# Substitutions in a minibinder against a Streptomyces sigma-70-like protein

Target, a sigma-70-like protein from Streptomyces: MSEPTLYDHDRAAYSREGLARLVLADHATEVADSAAGLVGTRNDVDTGLAGRVSQARQLIELAERTLNSAVVYEVERGSSWAQIAAYLGVSAEQARERHTPDVHAWNSAWTSAFEEPYRLDETGRKRMPQLPTAAYDPNWACTQLDRWAFLRHVGIDDRQAVSAGLVMVDTVDEPVPAENGS

Starting minibinder, 65 residues: MEVLLHHVRRVEPDVFMVIVKLFYDDGGIESGLDFIEVDEDADPDDPELAAELVQYVAEWYEANR

Folding the sequences together gives this model.
């Protein structure tokens, strides 16, 4: 019925914790790039009236997404809601209520979304992603983020500042599939 | 708006996964992800196809921004 997809093979090397950390890293780079766009003034892009307000509003939205992925990552690696809530300045119950949907979406992805990587919209024409981008091609995401970190000097001479720290799956008990090689 | 084709990967016989960077006129930057139906013999390195993919994705993001 279904054969292993390229998604299944690529992601199988990464633990859930590792993928959640990679998604967090990916979201954080968009915050950094968006913020950098607001810093330089010498050759300011002509955005039209109010455009900087729109750009700053986008930055807030990206930061909120990054917070949500950080919470998902912390839950994935074993943090309690009380520990998370302490940093959010709220009660454990409030933290859980706010972020349970994010955690449930992530957990649902691990039970079904890799079998169905996207879902059709209500018209049957648009294929809507069910996962953050980095989870669909984590090897490519690692390559891009390692380059990003190197060019931004996020570590002295480190070309694997992102990929080297991810928690990977150790599956030495099974034979290597014959399809590995590209 | 300017769109950079960042990554294209065949993920099913008739589907490309397409990742773009969008650079909006107001200075906004966004990453976009789409799954686009293609011919089973479509070449992801074909520059004419790449231009079509960019236009398709750009039209969707403009309509849904």
């Amino acid at each position: 019925m279904s054969e292993p997809t390229l998604y299944d093979h690529d992601r199988a090397a990464y633990s859930r914790e590792g993928l959640a950390r990679l998604v967090l890293a990916d979201h954080a780079t968009e915050v950094a790039d968006s913020a950098a766009g607001l810093v330089g003034t010498r050759n300011d892009v002509d955005t039209g009236l109010a455009g900087r307000v729109s750009q700053a509003r986008q930055l807030i939205e990206l930061a909120e997404r990054t917070l949500n992925s950080a919470v998902v990552y912390e839950v994935e690696r074993g943090s309690s809601w009380a520990q998370i809530a302490a940093y959010l300045g709220v009660s454990a119950e409030q933290a859980r209520e706010r972020h349970t949907p994010d955690v449930h979406a992530w957990n649902s992805a691990w039970t079904s979304a890799f079998e169905e990587p996207y879902r059709l919209d209500e018209t049957g024409r648009k294929r809507m992603p069910q996962l953050p981008t980095a989870a669909y091609d984590p090897n490519w995401a690692c390559t891009q983020l390692d380059r990003w970190a190197f060019l931004r000097h996020v570590g002295i001479d480190d070309r694997q500042a992102v990929s080297a720290g991810l928690v990977m799956v150790d599956t030495v008990d099974e034979p290597v599939p014959a399809e590995n090689g590209s | 708006m300017e769109v950079l084709l960042h990554h294209v990967r065949r993920v099913e016989p008739d589907v490309f996964m397409v990742i773009v960077k969008l650079f909006y006129d107001d200075g906004g930057i966004e990453s976009g992800l789409d799954f686009i139906e293609v011919d089973e013999d479509a070449d992801p390195d074909d520059p004419e196809l790449a231009a079509e993919l960019v236009q398709y994705v750009a039209e969707w993001y403009e309509a849904n921004r």

Everything said here about structures and binding comes from computational prediction, not measurement.

The binder initially presented three strands to the target. The first two lay against helical target residues, including Y7, D10, T133, Y136, D137 and W140. The third reached from the target's Q55 and Q58 to its loop residues Y118, R127 and P129. Each mutant was made from, and compared with, the running best.

## 1. E37P

Binder E37, on strand 3, formed a salt bridge with target R127. From what the model said, E37P likely had no effect on binding, and it was not kept. Proline still rested against R127, suggesting that the charge pair was dispensable.

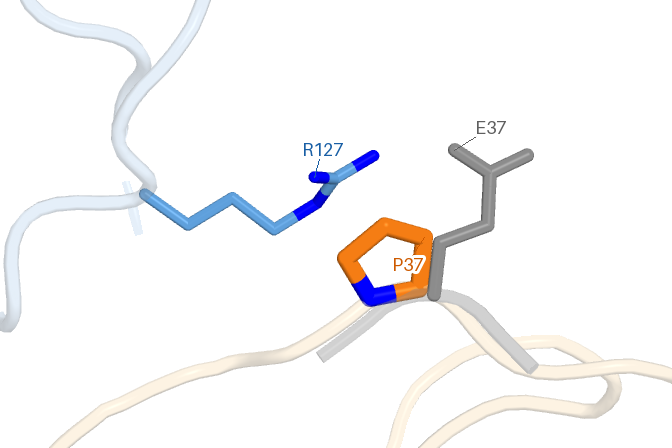
E37P beside target R127, with the old side chain gray, the new one orange and target residues blue. In every panel, a dashed line is a polar contact in that particular model; some don't hold up in repeat predictions, and the text doesn't count them.

## 2. G27P

Binder G27, on strand 3, made a backbone hydrogen bond to target Q55. Introducing G27P gave looser predicted binding, and it was dropped. The mutant could not be placed reliably. Proline lacks an amide hydrogen and restricts the backbone, either of which might have disturbed this strand.

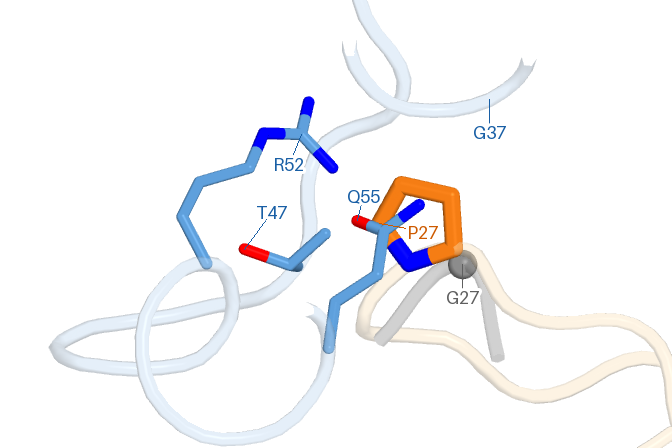
G27P laid onto the earlier design's pose, with target G37, T47, R52 and Q55.

## 3. R9W

Binder R9, on strand 1, touched target L6 and formed salt bridges with D10 and D137. R9W: a far worse binder by prediction, and discarded. No trustworthy pose emerged. A bulky, neutral indole was probably a poor partner for this acidic patch.

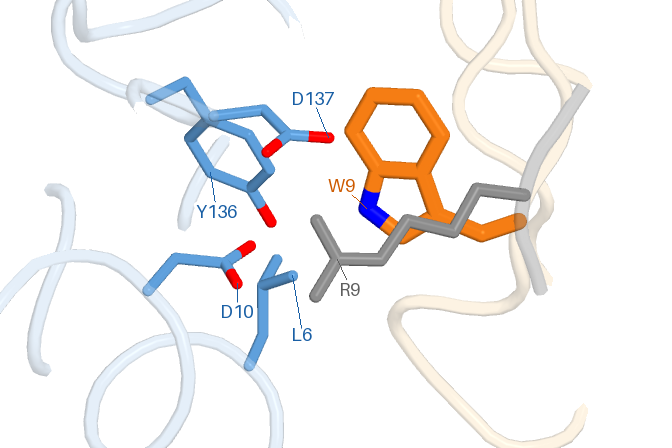
R9W with target L6, D10, Y136 and D137.

## 4. E37D

This substitution shortened the binder's acidic partner for target R127. In the E37D variant, modelled recognition of the target was intact, and the running best stood. Aspartate preserved the salt bridge, but since proline had done equally well, the position appeared simply tolerant.

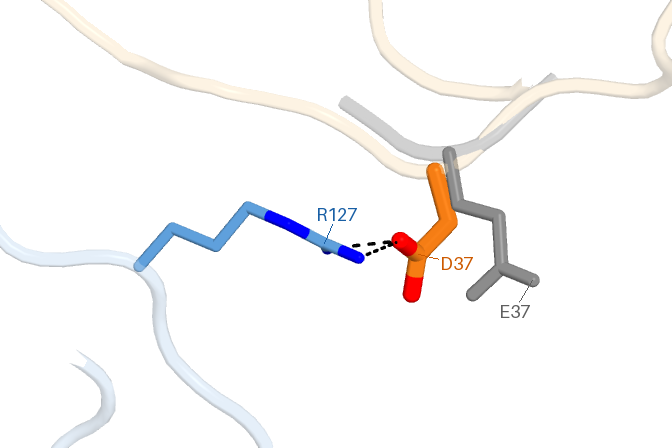
E37D beside target R127.

## 5. E12L

Binder E12, on strand 1, lay against target Y118 and hydrogen-bonded to it. On this prediction, E12L would make binding weaker, so it was dropped. Leucine touched target T5, Y118 and M128, while binder L33 and F35 lost contact with P129, and F35 also left Y118. The new hydrophobic contacts may have come at the expense of strand 3's packing.

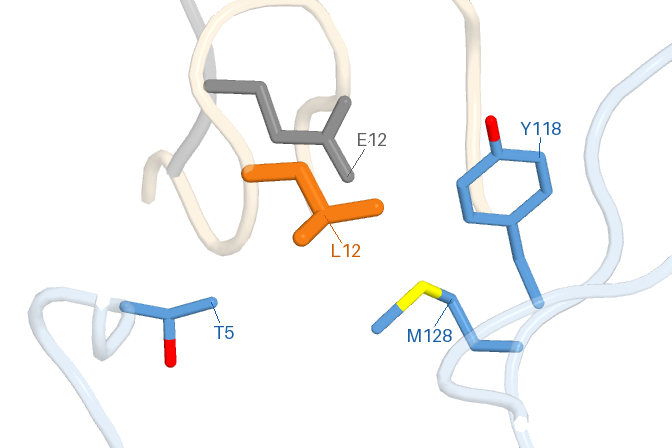
E12L with target T5, Y118 and M128.

## 6. D25A

Binder D25, in a loop, only grazed target V45, D46 and T47. The model indicated that D25A likely left binding unchanged, and it was not kept. Alanine remained just as peripheral, so the carboxylate probably contributed little.

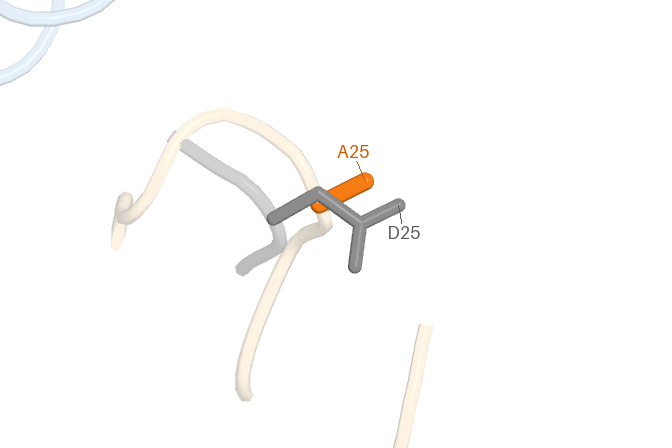
D25A, with no target residue close enough to be drawn.

## 7. E30Y

Binder E30, on strand 3, brushed target Q58. With E30Y introduced, predicted binding held steady, and the running best stayed. Tyrosine settled against Q58, but that extra contact brought no evident benefit.

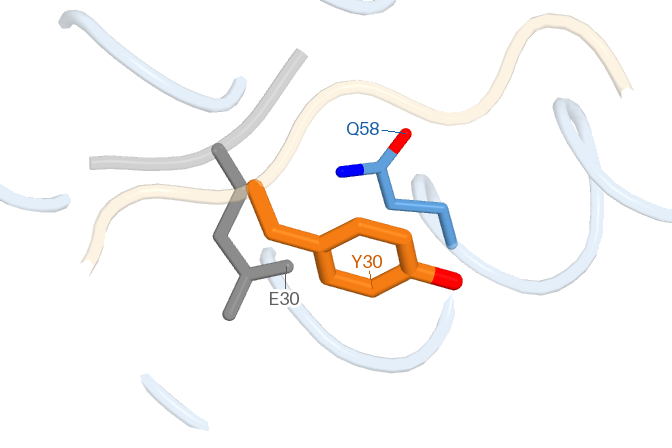
E30Y beside target Q58.

## 8. I19Q

Binder I19, on strand 2, rested against target T133 and W140. I19Q: a better binder in the model, and the new running best. Glutamine kept the T133 contact, gave up W140 and hydrogen-bonded to D137. An amide probably suited the nearby carboxylate better than a hydrocarbon did. The gain came despite binder E12 losing its hydrogen bond to target Y118.

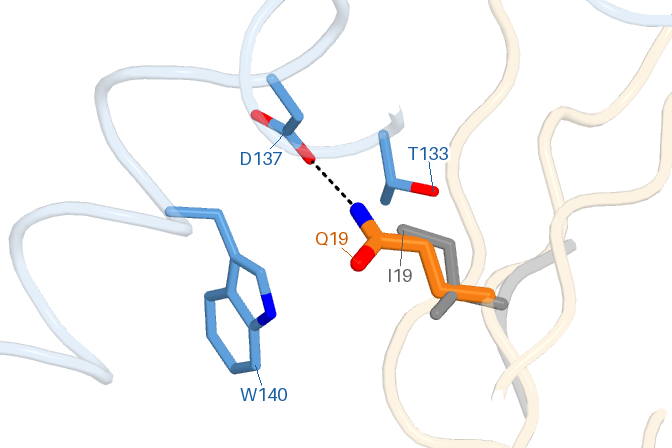
I19Q with target T133, D137 and W140.

## 9. R9M

In the running best, binder R9 still paired with target D10 and D137. In the R9M variant, predicted recognition was poorer, and arginine was retained. Methionine touched target Y7, Y136 and D137 but could form no salt bridge. Together with R9W, this suggested that positive charge mattered here, with tryptophan's bulk perhaps an added penalty.

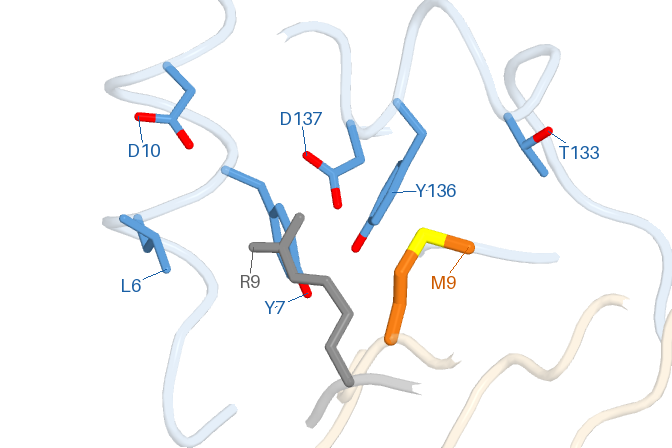
R9M with target L6, Y7, D10, T133, Y136 and D137.

## 10. G28L/L33V/Y61F

On binder strand 3, G28 skimmed target Q55 and Q58, while L33 lay against P129, T133 and Y136. Binder Y61, in the helix, grazed target K126. On this prediction, G28L/L33V/Y61F would weaken binding, and none was kept.

L28 met target Q58 and L62, V33 no longer reached T133, and F61 had no lasting contact. Binder I29 also lost its backbone hydrogen bond to target Q58. Reduced packing or a disturbed strand could have been responsible, but no substitution was tested alone.

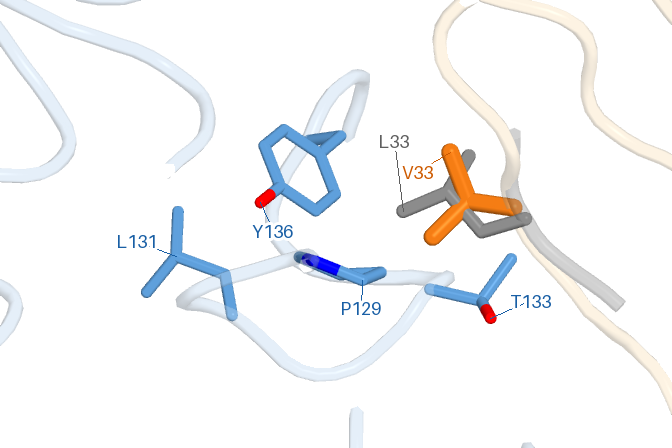
L33V with target P129, L131, T133 and Y136.

## 11. E12K

Binder E12 now hydrogen-bonded to target Y7. According to the model, E12K likely made no difference to binding, and it was not carried forward. Lysine formed a salt bridge with target E116, hydrogen-bonded to the E115 backbone and touched P117. These gains may have been offset as binder G27 and I29 lost their backbone hydrogen bonds to target Q55 and Q58.

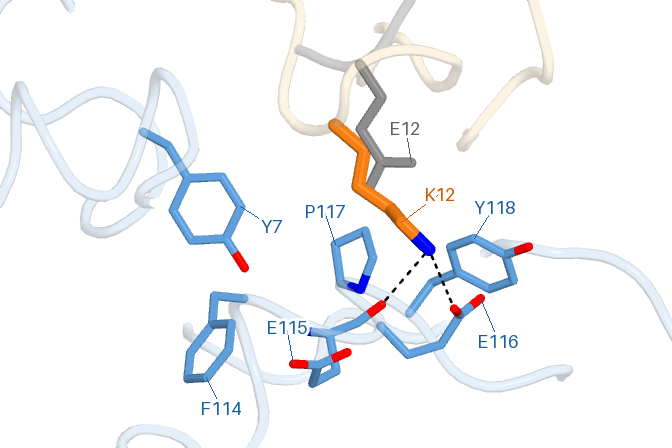
E12K with target Y7, F114, E115, E116, P117 and Y118.

## 12. F35Y

Binder F35, on strand 3, nestled among target Y118, R127, P129 and Y136. Introducing F35Y gave far looser predicted binding, and it was discarded. The model found no convincing placement. The added hydroxyl may have lacked room or a hydrogen-bond partner in this largely hydrophobic pocket.

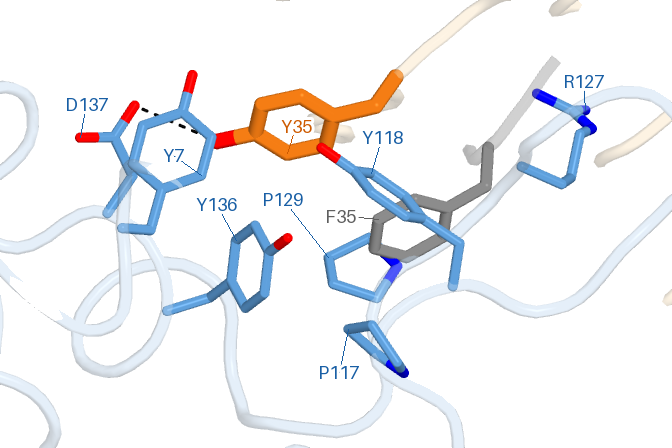
F35Y with target Y7, P117, Y118, R127, P129, Y136 and D137.

## 13. Q19N

Binder Q19 touched target T133 and hydrogen-bonded to D137. Q19N: a better predicted binder, which became the running best. Asparagine kept the hydrogen bond and contacted W140 instead of T133.

The pose shifted, bringing binder K21 into a salt bridge with target D26 and binder M17 against target Y7. The binder's G27 hydrogen bond to target Q55 disappeared, as did its D34 and E37 salt bridges to target K126 and R127. The shorter amide may have held D137 from a better overall position.

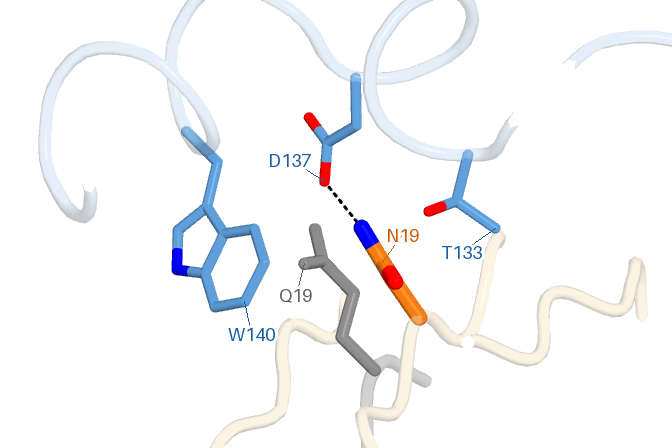
Q19N with target T133, D137 and W140.

## 14. H7N

Binder H7, on strand 1, hydrogen-bonded to target D137 and lay against W140. In the H7N variant, computed recognition was far poorer, so histidine stayed. Asparagine retained both interactions, so these alone did not explain the drop. However, the pose moved: binder V11 lost its backbone hydrogen bond to target T5, and K21 left target D26 and E30. The imidazole ring may have helped set the binder's orientation.

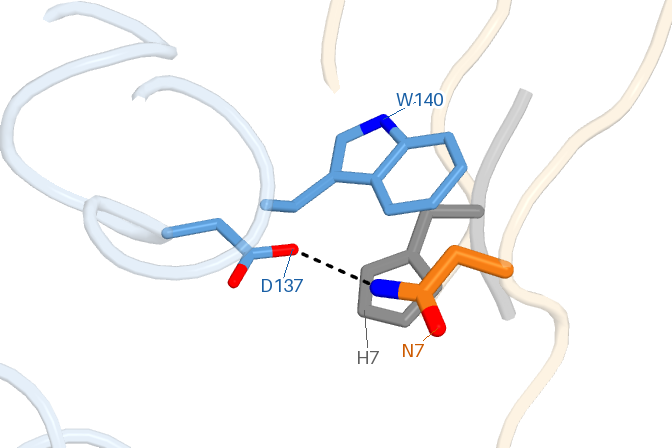
H7N with target D137 and W140.

## 15. E12D/F23Y/Q55R

Binder E12 now only skirted target T5 and Y118, and F23, on strand 2, grazed target D33. The binder's helical Q55 had no persistent contact. On this prediction, E12D/F23Y/Q55R would make binding stronger, and all three were carried forward.

Y23 hydrogen-bonded to target D33, while D12 stayed marginal and R55 made no stable contact. Binder R9 lost its salt bridge to target D137 but kept D10. The new hydroxyl offered a plausible explanation for the gain, although its effect was never isolated.

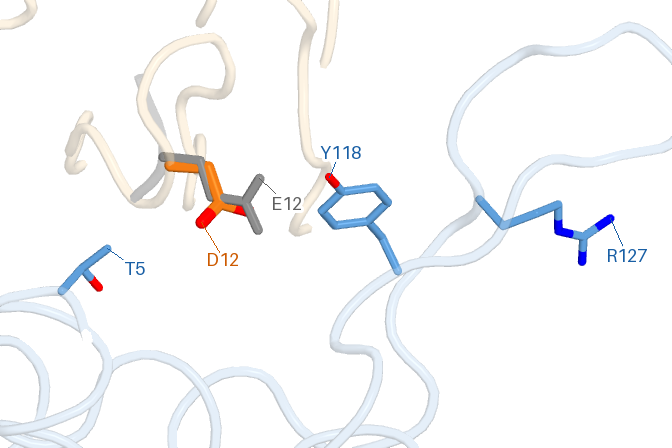
E12D with target T5, Y118 and R127.

## 16. L5A

Binder L5, on strand 1, made only glancing contact with target Q144. From what the model said, L5A likely diminished binding, and it was dropped. Alanine was similarly peripheral, but binder R9 and M17 left target Y7, and V11 lost its backbone hydrogen bond to target T5. Leucine may have supported the sheet's position indirectly.

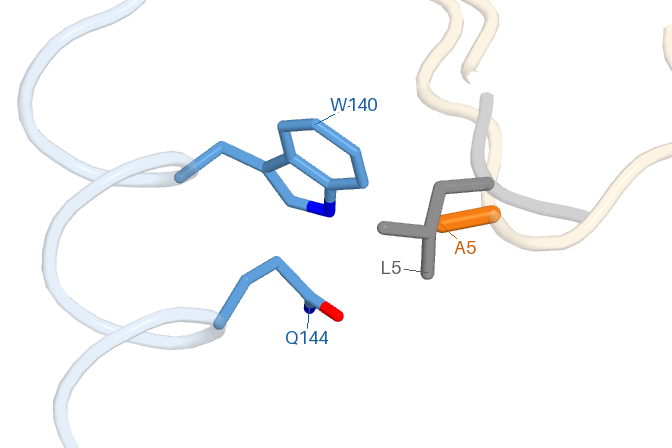
L5A with target W140 and Q144.

## The best design and what the target favors

Mutant 15 was the best overall, with a confidently modelled interface and far better predicted binding than the start. It carried E12D/I19N/F23Y/Q55R: MEVLLHHVRRVDPDVFMVNVKLYYDDGGIESGLDFIEVDEDADPDDPELAAELVRYVAEWYEANR

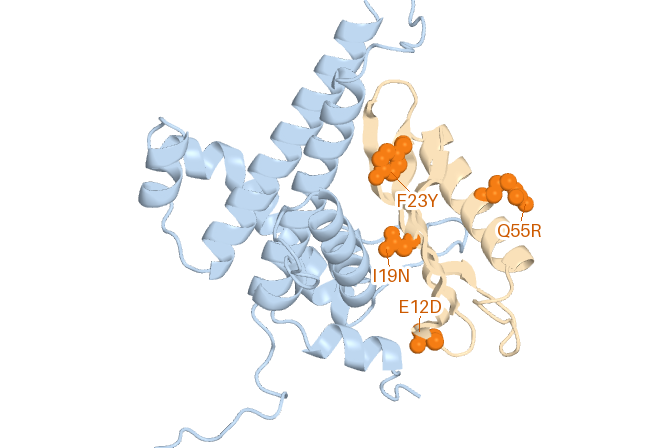
The final complex, with the target pale blue, the binder pale orange and side chains that differ from the start as orange spheres.

The predictions favored polar partners for the target's acidic residues: binder H7 and a short amide at position 19 for D137, and positively charged R9 for D10. Binder K21 paired with target D26 and E30, and Y23 with target D33, although neither was tested alone.

They also favored nonpolar packing against the target's aromatic and proline residues. Binder F35 lay against target P117, Y118 and Y136, supported by L33 against P129, T133 and Y136, and M17 against Y7 and Y136.

Binder positions 25, 30 and 37 tolerated the substitutions tried, and position 12 accepted either charge. The predictions argued against hydrophobic replacements for R9, asparagine at 7, leucine at 12, proline at 27, a hydroxyl on F35 and trimming L5 to alanine.